# Editing a minibinder against a mushroom inhibitor I9 domain

A tyrosine sits on a loop of the inhibitor I9 domain-containing protein from Agaricus bisporus, between a pair of aspartates and a nonpolar run of proline, leucine and methionine. An 84-residue helical minibinder is designed to cover this loop and the neighbouring strands.

Target sequence: MPRVIISFQTDITDDEMNKAINDIKANGGTIKDDYRPLMKAVAADIPESYTGRLTDDKLVKNIELDSVVTTQAM

Starting binder: MSKKVRAAVAEIRRKADSFFGVKLNIFRQNPSKYKADDLEAILDEFLSNALVYFEPKTGNAKAMISELIEYRREFLAKVEAALN

Computed backbone of the complex, before any changes:
């Protein structure tokens, strides 16, 4: 299961970020770290199929995959 | 150095290692993905936010700044090493 850093837009509220975290968990992800209030970001292990949904989320600034060579993070 | 400062610095270092370890791995594999100056800027933001958040809890800005400057030096040395 790929490990990612999910960085959120700077204007995301804590409530919105909590909802995003809960959605990650509901879709088979595990939160490994929460960087608030230092950064609006989390480390998570998430199914690769779910990463596509996250890249489409307007509140997600970027997703950085810790890993193996080829990952289509769109 | 007080127990509160040690605990705060330990937590800051743990979160920083987790957050920046991924970025450093990506940078090592593909140096064009990040500029070294961009990594430095993000690190400065992270450490500044850490100081703002933890200083009131420890009551010792000077000790905290000293420890965070040391972490900054350690990380930037790793970035420089990755450039060969």
């Amino acid at each position: 299961m790929p490990r990612v850093i999910i960085s959120f837009q700077t204007d995301i509220t804590d409530d919105e970020m909590n909802k995003a975290i809960n959605d990650i968990k509901a879709n088979g992800g595990t939160i490994k770290d929460d960087y608030r209030p230092l950064m609006k970001a989390v480390a998570a292990d998430i199914p690769e199929s779910y990463t596509g949904r996250l890249t489409d989320d307007k509140l997600v600034k970027n997703i950085e995959l810790d890993s193996v060579v080829t990952t289509q993070a769109m | 150095m007080s127990k509160k400062v040690r605990a705060a610095v330990a937590e800051i270092r743990r979160k920083a290692d987790s957050f920046f370890g991924v970025k450093l791995n990506i940078f090592r594999q593909n140096p064009s993905k990040y500029k070294a100056d961009d990594l430095e800027a993000i690190l400065d933001e992270f450490l500044s936010n850490a100081l703002v958040y933890f200083e009131p809890k420890t009551g010792n800005a000077k000790a905290m700044i000293s420890e965070l400057i040391e972490y900054r030096r350690e990380f930037l040395a790793k970035v420089e090493a990755a450039l060969n």

All structures and binding outcomes here are computed predictions, not measurements. Each mutant is made from the current lead, initially the starting binder.

## F19E, K23E, E45D and Y53M

Binder F19 rests against target I5, Y35 and M39, and binder K23 forms a salt bridge with target E64. Binder E45 and Y53 touch target M39 and P37, respectively. Predicted affinity falls sharply, and the mutant has no reliable pose. Carboxylates facing a nonpolar patch and another acid are plausible causes.

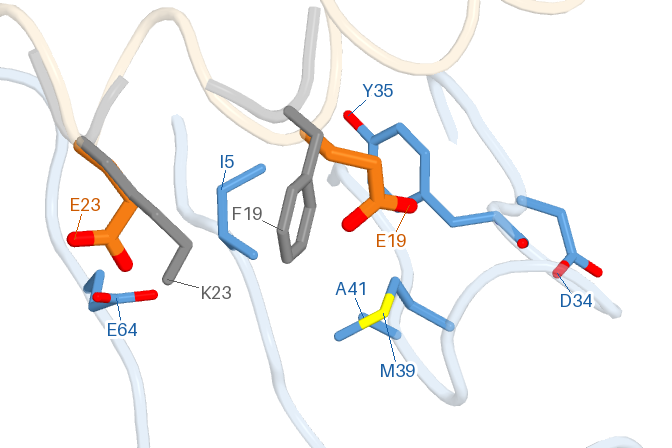
F19E and K23E on the lead's pose near target I5, Y35, M39 and E64, with old side chains gray, new ones orange and target residues blue. The close-ups each come from a single predicted structure, whose polar contacts are dashed; only those that persist from model to model count as bonds in the text.

## R14K, K15L, I26M and N49L

In helix 1, R14 and K15 pair with target D33 and I26 touches target E64. In helix 2, N49 hydrogen bonds to the backbone of target L38. With these edits, engagement is expected to be greatly impaired. The salt bridges to D33 and the bond to L38 disappear, and the remaining nonpolar contacts apparently cannot compensate.

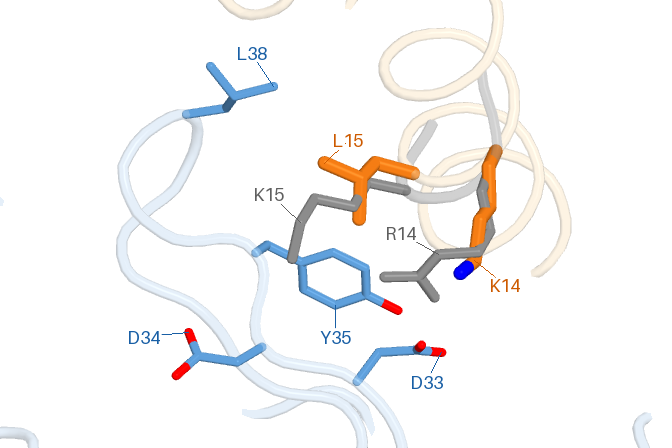
K15L and R14K beside target D33, D34 and Y35.

## K15R, F19L, V22A and F46V

Binder K15 pairs with target D33, while binder F19, V22 and F46 together cover target I5, Y35, L38 and M39. The modelled hold loosens markedly. The new arginine only grazes the target, and the smaller nonpolar side chains, though still in contact, probably fill the interface less well.

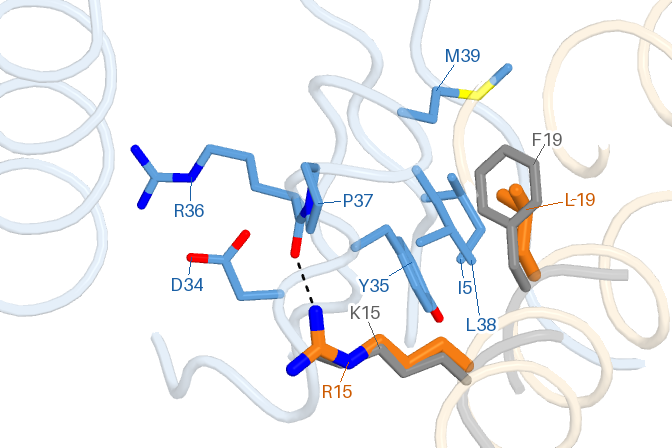
F19L and K15R beside target I5, Y35 and M39.

## S18L, N25Q, I26L and Y53Q

Binder S18 hydrogen bonds to target D33 and Y35, and binder N25 to target D66. Binder I26 and Y53 touch target E64 and P37. This mutant is predicted to be far looser than the current lead, with no dependable placement. Leucine's lack of a hydroxyl at position 18 may contribute.

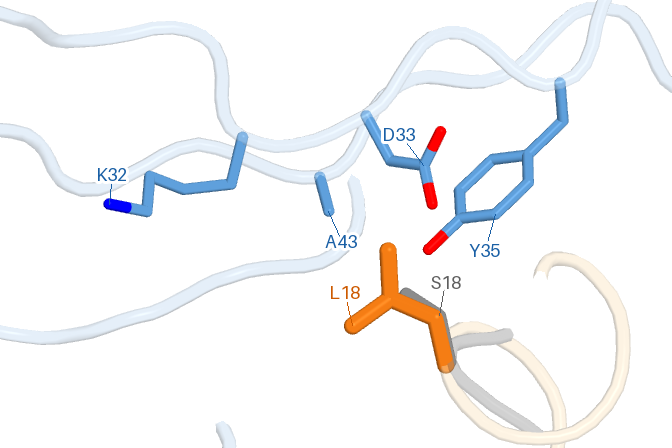
S18L on the lead's pose near target D33, Y35 and A43.

## R14Y, F19Y, Y34H and F46R

Binder R14 and the loop residue Y34 engage target D33 and E64, while both phenylalanines touch target M39. Computed binding trails the current lead by a wide margin. The pose is uncertain, but arginine at position 46 would put a charge against nonpolar side chains.

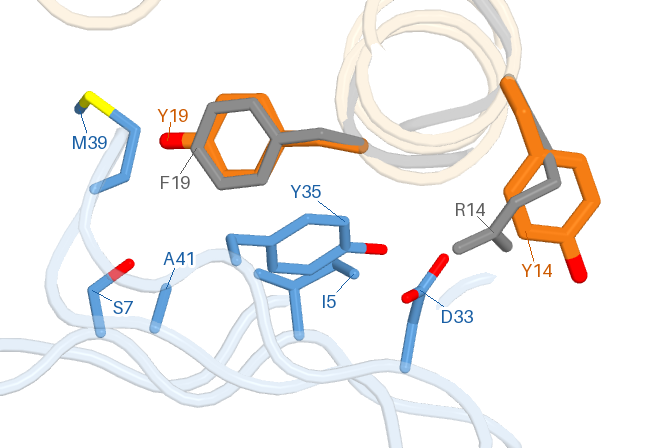
F19Y and R14Y on the lead's pose near target D33, Y35 and M39.

## K15E, N25K, Q29L and F46Y

Binder K15 and N25 engage target D33 and D66, binder Q29 brushes target S67, and binder F46 covers target L38 and M39. In the prediction, this mutant binds much less strongly and finds no clear orientation. Reversing the charge at position 15 probably turns attraction to D33 into repulsion.

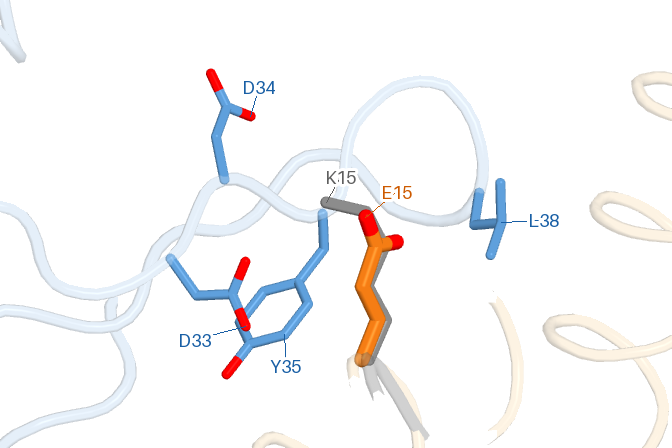
K15E on the lead's pose near target D33, D34 and Y35.

## R14I, Q29D, E45P and F46K

Binder R14 pairs with target D33, binder Q29 lies near target S67, and binder E45 and F46 meet target M39. Predicted affinity drops steeply, leaving the contacts unresolved. Proline may distort helix 2, and lysine is likely a poor partner for methionine.

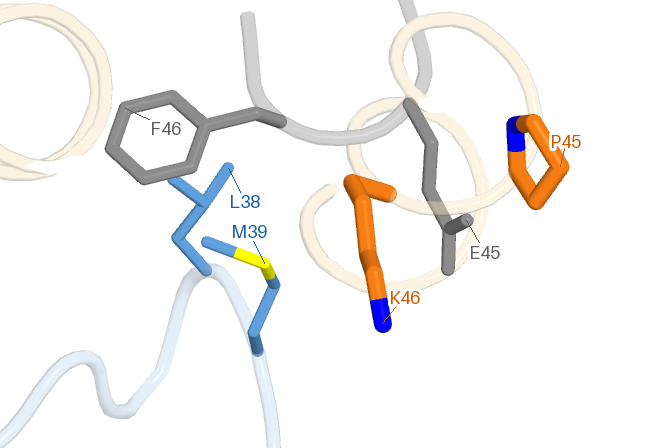
F46K and E45P beside target L38 and M39.

## I26M, F46Y, N49Q and Y53M

Binder I26 touches target E64, and binder F46, N49 and Y53 line the target loop from P37 to M39. If the binder takes on these edits, its engagement is expected to suffer badly. No trustworthy pose explains why, though the loop may tolerate little change in its partners' shapes.

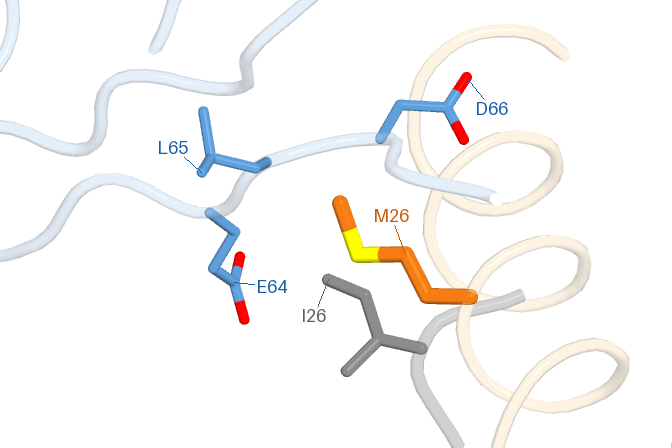
I26M beside target E64, L65 and D66.

## N25Q, I26T, D37E and L68Y

Binder N25 hydrogen bonds to target D66 and binder I26 touches target E64. Binder D37 and L68 make no lasting contact. The modelled hold is essentially unchanged, and the starting binder remains the current lead. The new Q25 leans on target V68 and T26 only skims target E64, suggesting that the original contacts are replaceable.

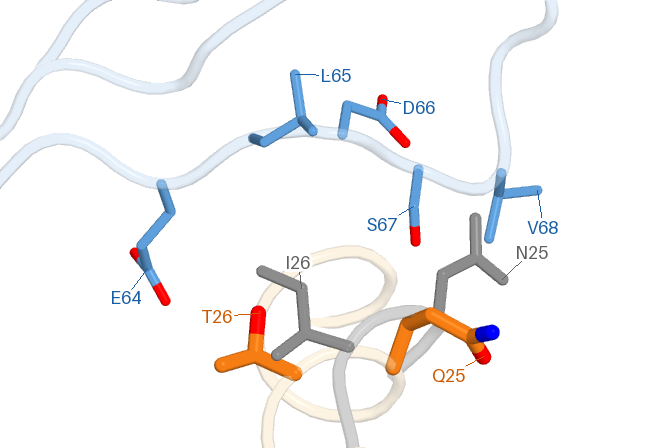
N25Q and I26T beside target E64, D66 and V68.

## V22N, F46Y, N49F and Y53F

Binder V22 sits against target I5 and D66, while the other edited residues face target P37 to M39. Predicted binding is far looser, without a well-defined complex. Asparagine may be too polar for I5, and a phenylalanine side chain cannot replace the hydrogen bond from binder N49.

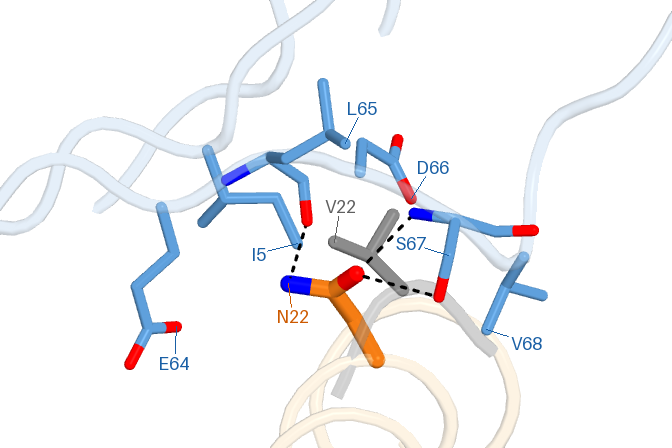
V22N beside target I5, E64 and D66.

## S18T, N25Q, I26T and L47F

Binder S18 bonds to target D33 and Y35, and binder N25 and I26 meet target D66 and E64. Binder L47 has no steady partner on the target. Computed binding surpasses that of the current lead, so all four edits carry forward.

Binder T18, Q25 and T26 hydrogen bond to target Y35, S67 and E64, respectively, and binder Y34 now also packs against E64. Since N25Q and I26T earlier appeared in a neutral mutant, S18T or L47F may help seat the helices, but no edit is tested alone.

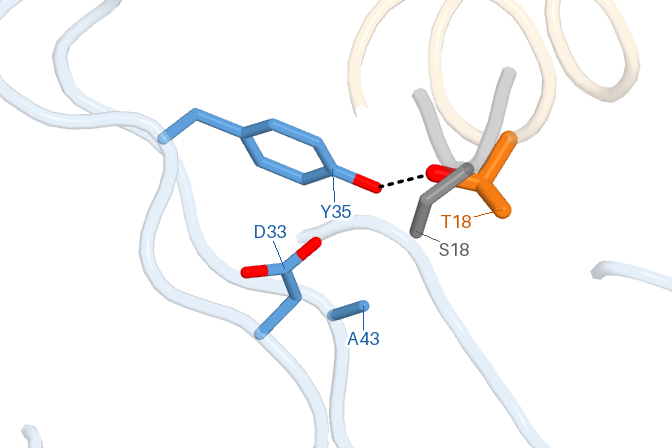
S18T beside target D33, Y35 and A43.

## K23H, T26Y, K33W and Y34R

These four binder residues form a polar network around target N62 and E64. The mutant is predicted to bind much less strongly than the current lead. The pose shifts, with the new Y26 reaching target R3, the salt bridge to E64 gone, and binder positions 33 and 34 disengaged. The added aromatic contact seems a poor exchange for that network.

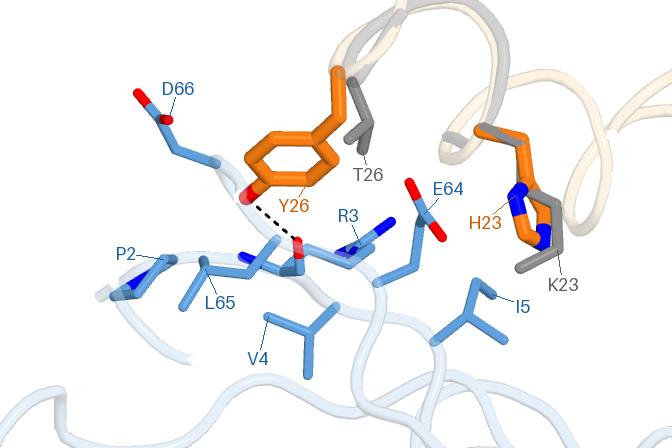
T26Y and K23H near target R3, E64 and L65, with the lead laid onto the mutant's pose.

## K15P, F19V, V22Y and N49G

Binder K15 and N49 bond to the target backbone at D34 and L38, while binder F19 and V22 share target I5. Predicted affinity worsens greatly, and no convincing pose emerges. Proline and glycine may destabilize their helices, and tyrosine may be too large for position 22.

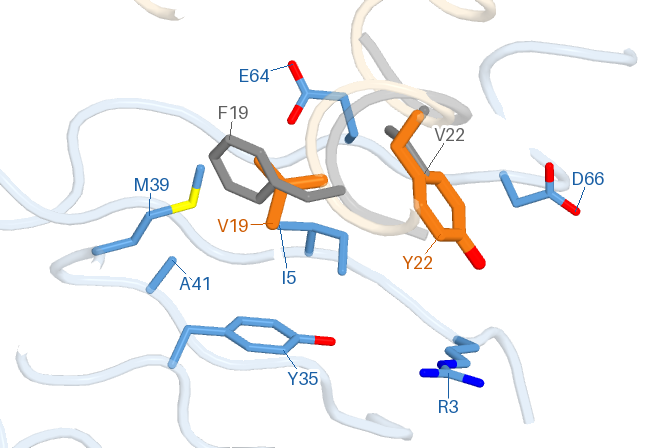
V22Y and F19V beside target I5, Y35 and D66.

## T18Y, K35R, L51I and S66A

Binder T18 hydrogen bonds to target Y35, whereas binder K35, L51 and S66 make no persistent contact. With these edits, engagement is expected to be enhanced, and the mutant becomes the current lead.

The new Y18 lies across target R3, I5, A43 and D66 and hydrogen bonds to D66. Tyrosine suits such a mixed surface, offering a broad ring for packing and a hydroxyl for the acid. As the only edited residue touching the target, it is the likeliest contributor, although the others could act through the fold.

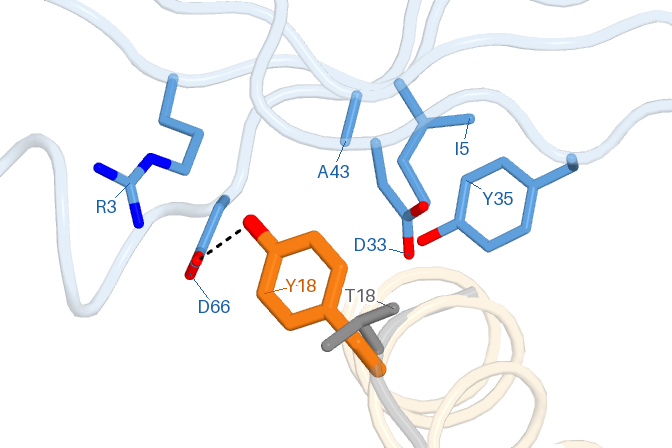
T18Y beside target R3, I5, A43 and D66.

## R14Y, F19W, Y34N and E45D

Binder R14 pairs with target D33, binder Y34 bonds to target N62 and E64, and binder F19 and E45 touch target M39. The modelled hold weakens drastically, and the binder's position becomes unclear. Tryptophan may crowd position 19 while the other edits remove or shorten useful polar groups.

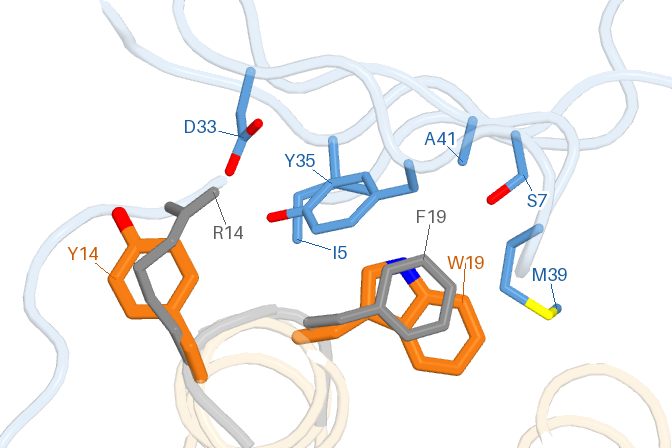
F19W and R14Y beside target D33, Y35 and M39.

## Y18A, Y34E, E45I and P56E

Binder Y18 and Y34 bond to target D66 and E64, binder E45 touches target M39, and binder P56 has no regular contact. This mutant is computed to be far looser than the current lead. The new A18 reaches only target Y35, I45 stays on target M39, and E34 disengages. Losing both tyrosines probably accounts for much of the decline.

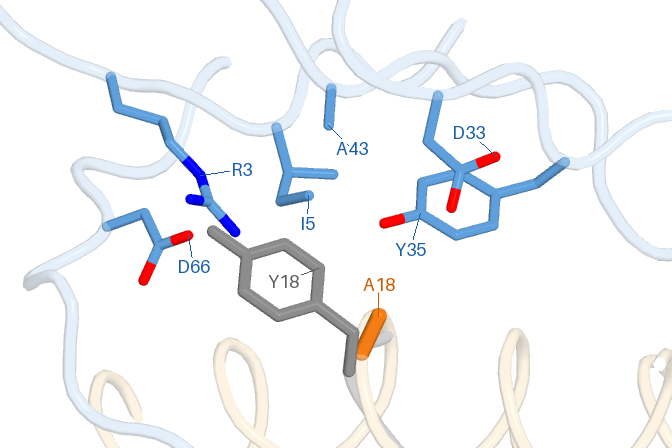
Y18A beside target I5, Y35 and D66.

## K15R, F19L, V22I and Q25N

Binder K15 pairs with target D33, binder F19 and V22 cover target I5, and binder Q25 bonds to target S67. Predicted binding trails the current lead, though not drastically. The first three positions keep their partners, but the shorter N25 scarcely reaches S67. Binder Q29 also loses S67, and binder Y18 leaves target R3 and A43, so conservative edits may add up to a poorer fit.

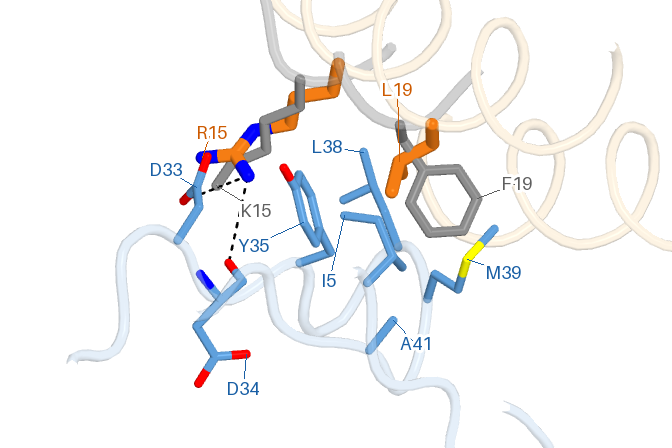
K15R and F19L beside target D33, Y35 and M39.

## R14T, Y18N, Q29Y and F46L

Binder R14, Y18 and Q29 engage target D33, D66 and S67, and binder F46 covers target L38 and M39. As modelled, the mutant binds far less strongly. The new L46 keeps its partners and N18 bonds to target D33. The likely costs are the lost salt bridge at position 14 and the withdrawal of positions 18 and 22 from target I5.

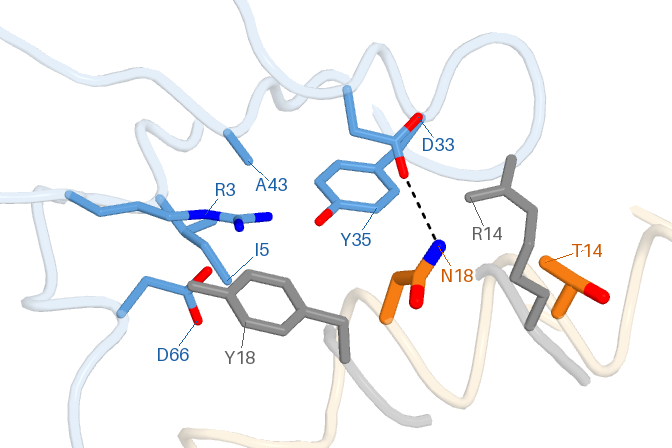
Y18N and R14T beside target I5, D33 and D66.

## Y18K, F19W, V22R and A50Y

Binder Y18, F19 and V22 surround target I5, and binder A50 abuts target L38. Predicted affinity is much reduced, with no credible pose. Charges around I5 and extra bulk at positions 19 and 50 could each obstruct close packing.

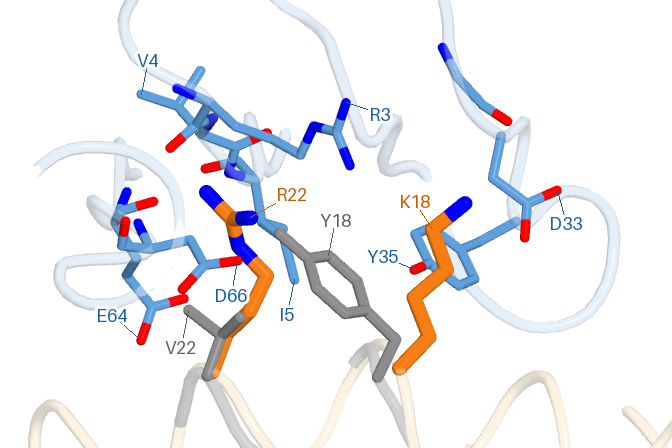
V22R and Y18K on the lead's pose near target R3, I5 and D66.

## What this target wants from a binder

The best design carries S18Y, N25Q, I26T, K35R, L47F, L51I and S66A. Its interface is confidently modelled, and its predicted binding is far better than that of the starting binder.

Final binder: MSKKVRAAVAEIRRKADYFFGVKLQTFRQNPSKYRADDLEAILDEFFSNAIVYFEPKTGNAKAMIAELIEYRREFLAKVEAALN

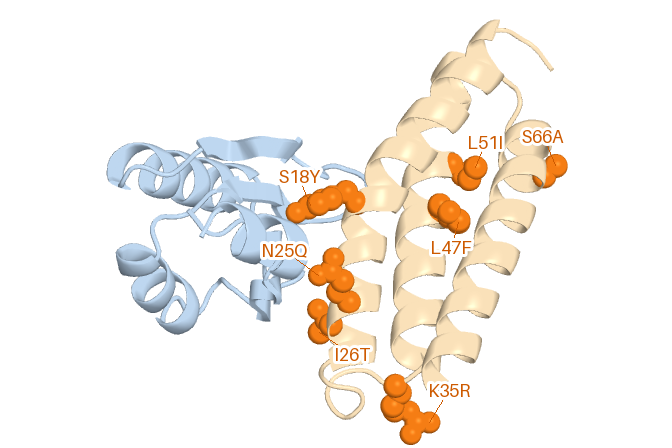
The final complex, with the target pale blue, the binder pale orange and side chains that differ from the start as orange spheres.

The predictions favor a centre of binder Y18, F19 and V22 around target I5, with the tyrosine also bonding to target D66. They favor positive charges facing the acids: binder R14 and K15 at target D33, and binder K23 at target E64. Hydrogen bonds extend the interface, from binder Q25 and Q29 to target S67 and from binder T26, K33 and Y34 to the target's N62 and E64 region. On helix 2, aromatic F46 and Y53, small A50, backbone-bonding N49 and nearby E45 fit the target loop from P37 to M39.

Because the edits come in groups, rules for single positions remain inferences. The predictions argue against charge or excess bulk at binder positions 19, 22 and 46, acids at 15 and 23, replacing Y18 or Y34, and helix-breaking residues along the interface.